Mutating an antibody Fv against an Lrp/AsnC family regulator

A glutamate in a target loop sits between the two antibody chains, with a lysine, a leucine, a serine and another glutamate gathered around it. The target is an Lrp/AsnC family transcriptional regulator from the Rhizobium/Agrobacterium group.

Target sequence: MKPIFVQLRCAPGKTYEVADAIYKTELVSELYSTSGDWDLLLKIYLPEGEEIGKFVNEKIASIAGIERSLTTLTFTAF

Starting Fv: VH: QVQLKQSDAELVKPGASVKISCKASGYISRVNVSHWVKQKPEQGLDWIGYIYPANGWTKYNEKFKDKVTLTADKSSSTASMHLNSLTSEDSAVYFCKREVFELQYWGQGTTLTVSS VL: DILMTQSHKFMSTSVGDRVSITCKASQDIGDDLAWYQQKPGRSPKVLIYSASIRYTGVPDRFTGSGSGTDFTLTISNVQSEDLTDYFCQQSGINPLTFGVGTKLELK

That loop glutamate is Glu48. Target residues have no prefix, binder residues carry H: (heavy) or L: (light), and numbering runs sequentially along each chain. All structures and binding changes are computed, with none confirmed by experiment. Each mutant is made from the parent, the best design so far, and its mutations carry forward only if it becomes the new parent.

1. Q: H:Phe101 in CDR-H3 rests against Tyr45 and shares a backbone hydrogen bond with Met1. What does H:F101E do?

A: The modelled interface improves, and this mutant becomes the parent. Glutamate keeps both contacts, while H:Arg30 reaches Tyr23 and L:Ser50 hydrogen bonds to Lys2. An acid may suit the positive charges around the target's N-terminus.

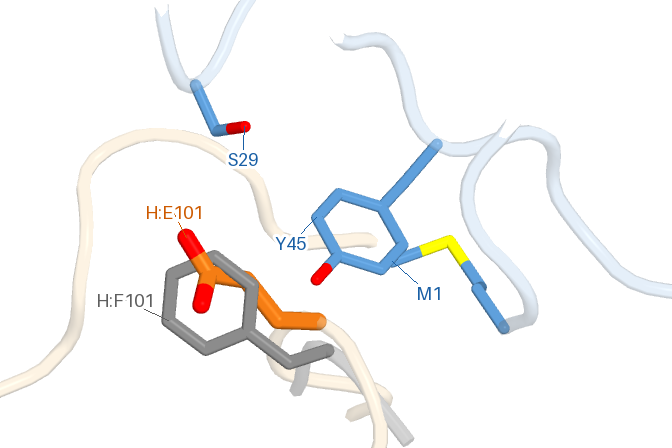
H:F101E beside Met1, Ser29 and Tyr45, with the old side chain gray, the new one orange and target residues blue. These views use one predicted model apiece and draw its polar contacts as dashes; the text follows the consensus of the predictions, so the two can differ.

2. Q: H:Asn55 in CDR-H2 hydrogen bonds to the Thr25 backbone. How does H:N55A fare?

A: Predicted binding is about unchanged. Alanine grazes Leu27 and H:Trp57 gains Phe55, while H:Arg30 loses Tyr23 and Val28, and L:Gln89 loses Glu48. The bond to Thr25 appears dispensable.

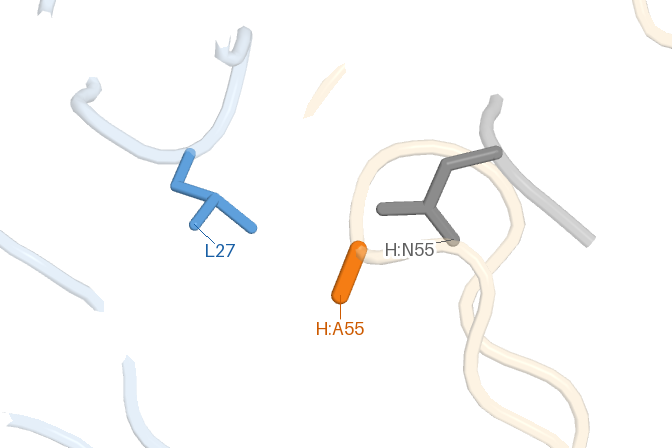
H:N55A near Leu27, with the old binder overlaid on the new pose.

3. Q: L:Gly92 in CDR-L3 only brushes Gly49 and Glu50. What follows from L:G92E?

A: The mutation is computed to be neutral. Glutamate makes the same faint contacts, probably leaving its charge too peripheral to matter.

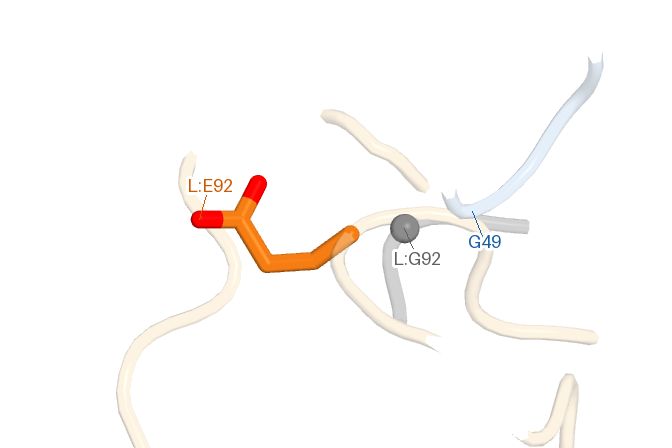
L:G92E beside Gly49.

4. Q: L:Asn94 in CDR-L3 lies against Gly49, bonds to it backbone to backbone, and hydrogen bonds to Glu50. What about L:N94V?

A: It matches the parent in silico. Valine gives up the Glu50 bond but keeps both Gly49 contacts, suggesting that a polar side chain is optional here.

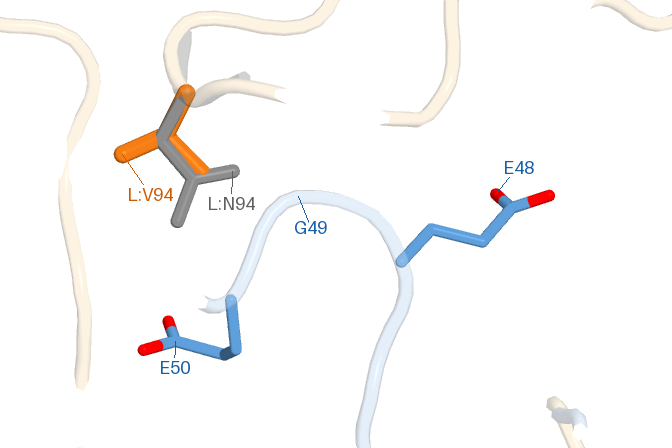
L:N94V with Glu48, Gly49 and Glu50.

5. Q: H:Glu99, L:Ser91 and L:Leu96 all touch Glu48; the first also bonds to the Met1 backbone, the second to that of Gly49. What happens with H:E99D, L:S91W and L:L96D?

A: The combination is predicted to destabilize the complex. Tryptophan preserves serine's contacts, but H:Asp99 loses the Met1 bond, and both aspartates sit near Glu48 without packing against it. Repulsion is a plausible cause, though no mutation is tested alone.

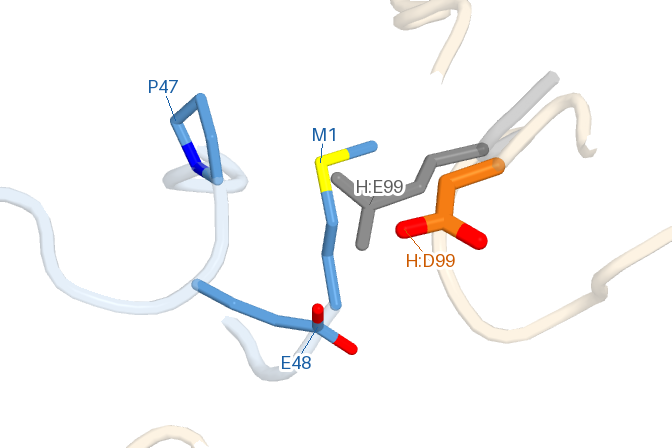
H:E99D with Met1, Pro47 and Glu48.

6. Q: L:Ser50 in CDR-L2 hydrogen bonds to Lys2. How does L:S50F compare?

A: The modelled interface holds level. The ring leans on Lys2, so nonpolar contact may make up for the lost bond.

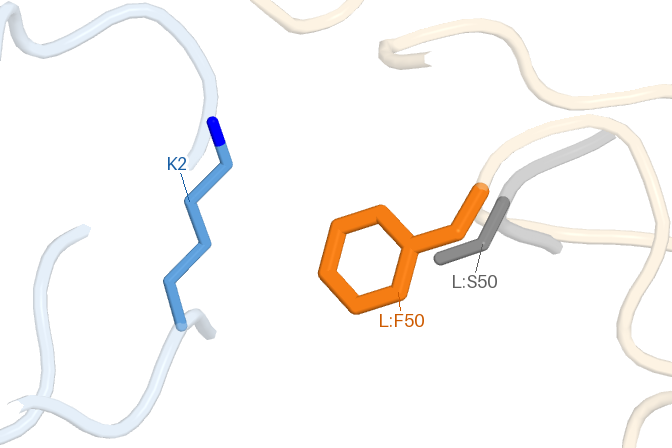
L:S50F beside Lys2.

7. Q: H:Val33 in CDR-H1 sits against Pro47. What is the effect of H:V33Y?

A: Computed binding hardly moves. Tyrosine spans Met1 and Pro47, while H:Tyr52 trades Pro47 for Glu26. Gains and losses may cancel.

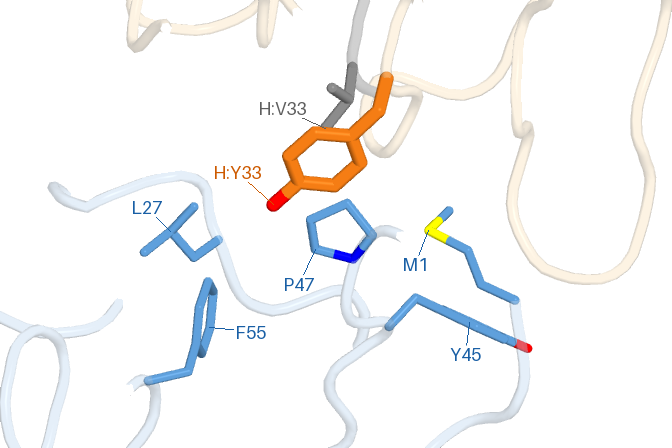
H:V33Y among Met1, Leu27, Tyr45, Pro47 and Phe55.

8. Q: H:Arg30 touches Tyr23 and bonds to the Val28 backbone, H:Ala54 meets Glu26, and H:Glu101 contacts Met1 and Tyr45. What do H:R30K, H:A54S and H:E101F do?

A: This mutant underperforms in silico. Lysine loses arginine's contacts and merely skims Glu26. The other two positions keep their partners, but L:Ser50 releases Lys2. Undoing the first mutation probably contributes, as may losing the arginine.

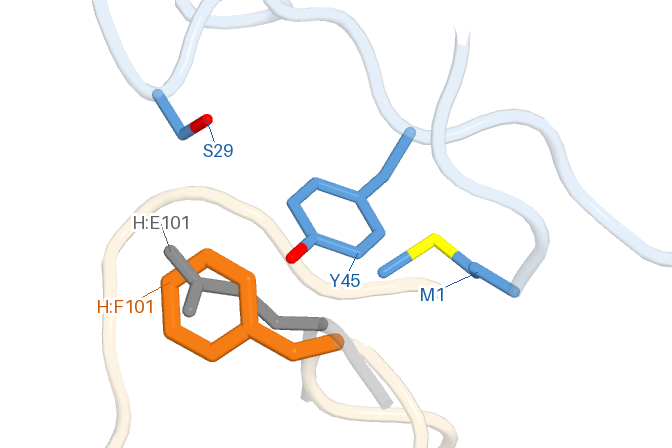
H:E101F with Met1, Ser29 and Tyr45.

9. Q: L:Ser91 in CDR-L3 touches Glu48 and shares a backbone bond with Gly49. What comes of L:S91M?

A: No clear change is predicted. Methionine retains both contacts, although the L:Ser50 bond to Lys2 and the L:Gln89 bond to Glu48 disappear. Reliance on the backbone may explain the tolerance.

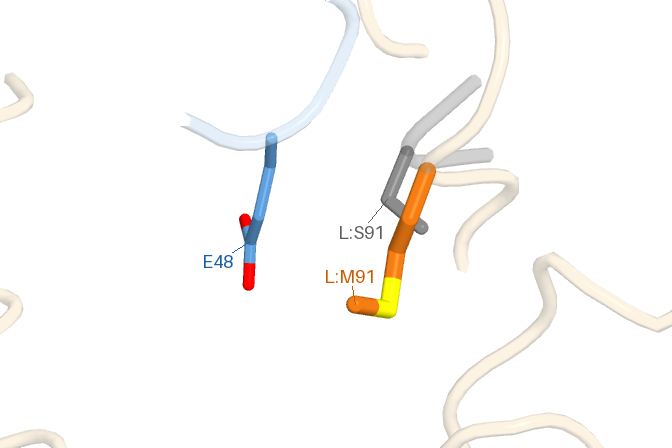
L:S91M beside Glu48.

10. Q: H:Val31 contacts Ser29 and Tyr45, H:Lys97 forms a salt bridge with Glu48, and L:Leu96 flanks that glutamate. How do H:V31Y, H:K97A and L:L96N fare?

A: They are computed to be strongly unfavorable. No reliable pose emerges, so the new contacts are unknown. Depriving Glu48 of both its countercharge and a nonpolar neighbor could be responsible, as could the bulky tyrosine.

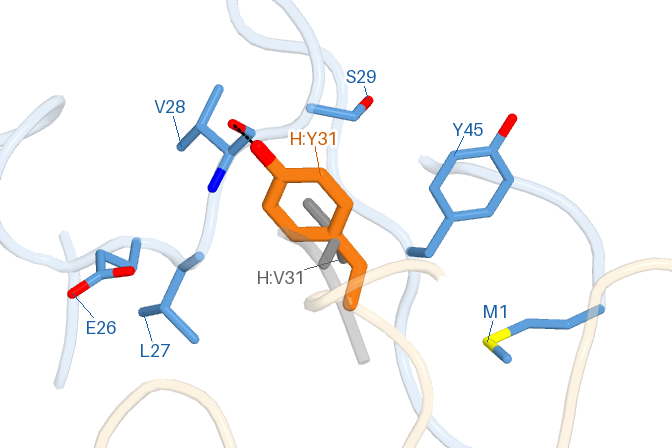
H:V31Y with Met1, Glu26 through Ser29, and Tyr45.

11. Q: With H:Val31 of CDR-H1 still against Ser29 and Tyr45, what does H:V31R do?

A: Mutant and parent perform alike in silico. Arginine lies along Val28 and Ser29, and H:Arg30 loses Tyr23 and Val28, so one arginine may gain at the other's expense.

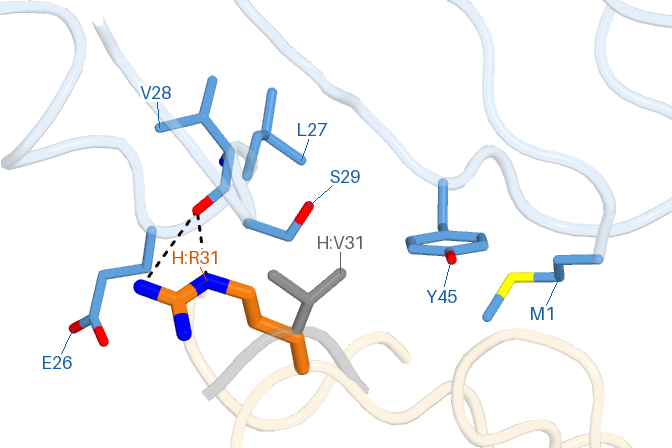
H:V31R with Met1, Glu26 through Ser29, and Tyr45.

12. Q: H:Trp57 in CDR-H2 touches Leu27 and the helix residue Lys59. What results from H:W57F?

A: It is predicted to stabilize the complex and joins the parent. Phenylalanine keeps only Lys59, and H:Val31 leaves Ser29 and Tyr45. These losses do not explain the gain.

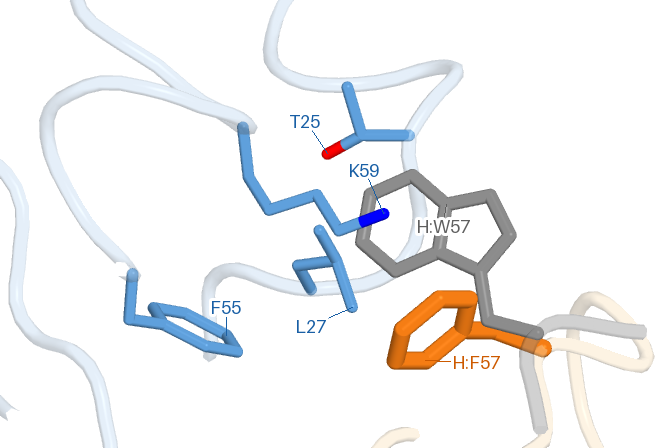
H:W57F among Thr25, Leu27, Phe55 and Lys59.

13. Q: H:Tyr52 in CDR-H2 nestles against Leu27 and Pro47. How does H:Y52R compare?

A: The modelled interface deteriorates sharply. Arginine reaches the same two residues, while H:Val31 shifts from Leu27 to Ser29 and Tyr45. This nonpolar patch probably suits an aromatic ring far better than a charge that must shed water.

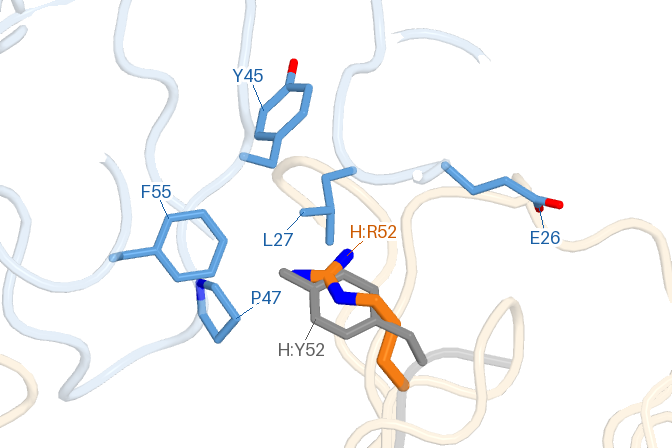
H:Y52R among Glu26, Leu27, Tyr45, Pro47 and Phe55.

14. Q: H:Phe57 leans on Lys59, H:Leu103 in CDR-H3 has no lasting target contact, and L:Asn94 engages Gly49 and Glu50. What about H:F57D, H:L103H and L:N94L?

A: The mutant outperforms the parent in silico and replaces it. H:Asp57 forms a salt bridge with Lys59, H:His103 stays unengaged, and L:Leu94 keeps only the Gly49 contacts. The charge pair is a plausible reason, but its share cannot be separated.

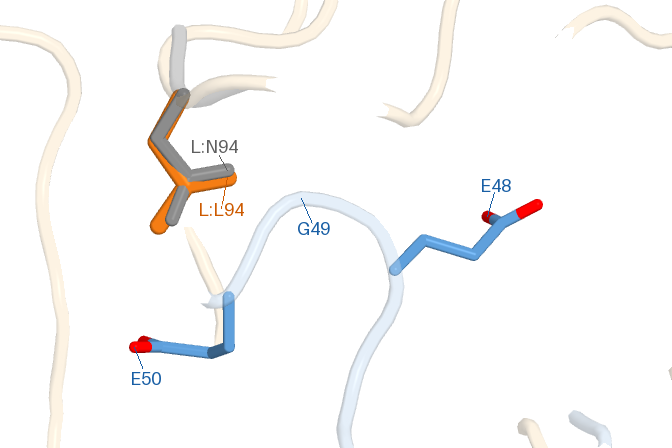
L:N94L with Glu48, Gly49 and Glu50.

15. Q: H:Asn55 contacts Thr25 and Glu26, L:Gly92 grazes Gly49, and L:Leu96 flanks Glu48. What follows from H:N55H, L:G92N and L:L96D?

A: Together they are predicted to destabilize the complex greatly. Histidine moves to Leu27, L:Asn92 finds no steady partner, and H:Arg30 loses a salt bridge with Glu26. L:Asp96 again puts negative charge beside Glu48, as in mutant 5, which suggests repulsion without isolating it.

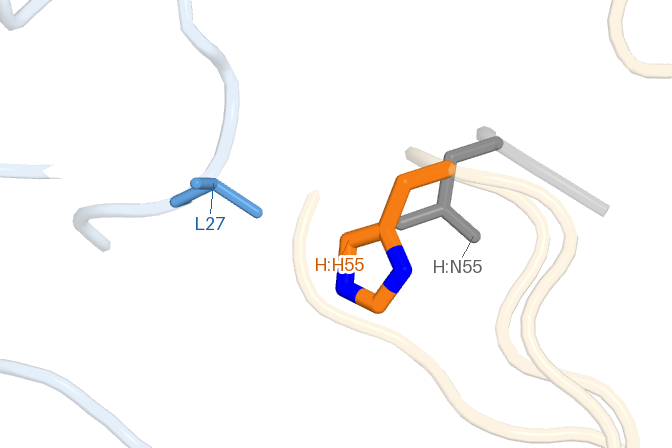
H:N55H near Leu27, with the old binder overlaid on the new pose.

16. Q: H:Ala54 in CDR-H2 rests on Glu26. What does H:A54N do?

A: The computed effect is negligible. Asparagine touches Glu26 only lightly, so close packing here seems to matter little.

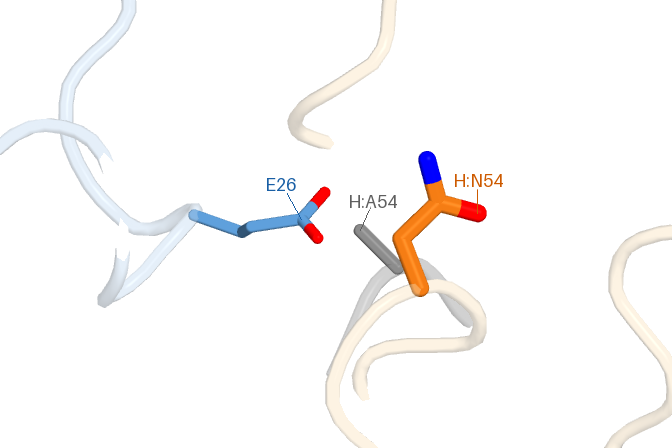
H:A54N beside Glu26.

17. Q: L:Leu94 holds Gly49 through packing and a backbone bond. How does L:L94H fare?

A: Predicted binding stays about the same. Histidine touches Gly49 and Glu50 and bonds to the backbone of Glu48 in place of Gly49, apparently an even exchange.

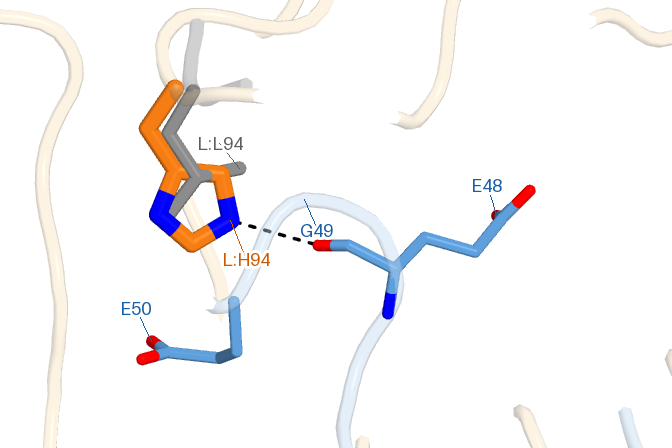
L:L94H with Glu48, Gly49 and Glu50.

18. Q: Framework residue L:Tyr49 makes no persistent target contact. What is the effect of L:Y49F?

A: It is neutral in silico. Phenylalanine is equally unengaged, so the hydroxyl probably adds little.

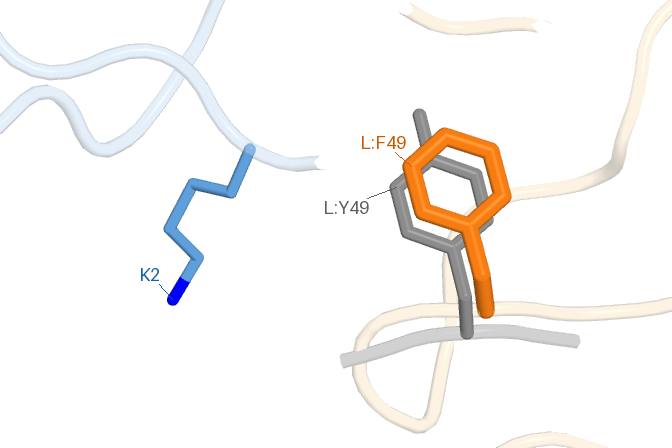
L:Y49F shown with Lys2.

Mutant 14 is the best design overall and far outperforms the start in silico, with a confidently modelled interface. It carries H:W57D (by way of phenylalanine), H:F101E, H:L103H and L:N94L.

Final Fv: VH: QVQLKQSDAELVKPGASVKISCKASGYISRVNVSHWVKQKPEQGLDWIGYIYPANGDTKYNEKFKDKVTLTADKSSSTASMHLNSLTSEDSAVYFCKREVEEHQYWGQGTTLTVSS VL: DILMTQSHKFMSTSVGDRVSITCKASQDIGDDLAWYQQKPGRSPKVLIYSASIRYTGVPDRFTGSGSGTDFTLTISNVQSEDLTDYFCQQSGILPLTFGVGTKLELK

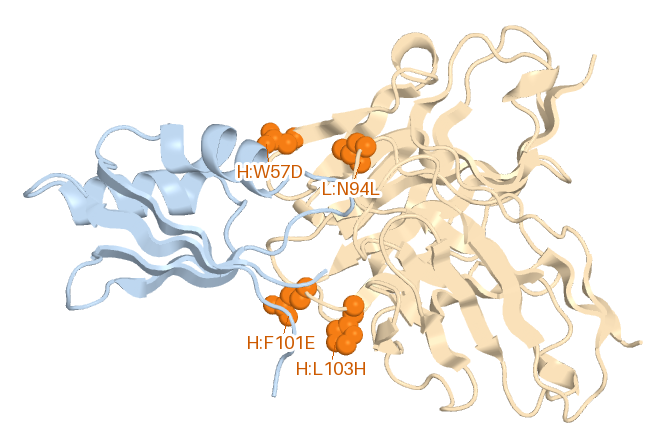
The final complex, with the target pale blue, the binder pale orange and side chains that differ from the start as orange spheres.

Around Glu48, the predictions favor keeping a positive charge at H:97 and a nonpolar side chain at L:96, although that evidence comes from combined mutations. They favor an aromatic ring at H:52 over Leu27 and Pro47, and glutamate over phenylalanine at H:101 beside Met1. The best design also pairs H:Asp57 with Lys59, H:Arg30 with Glu26, and H:Lys59 with Glu50. L:91 and L:94 hold Gly49 through their backbones and accept varied side chains. The predictions argue against arginine at H:52 and, less directly, against adding an acid at L:96 or removing the lysine that balances Glu48.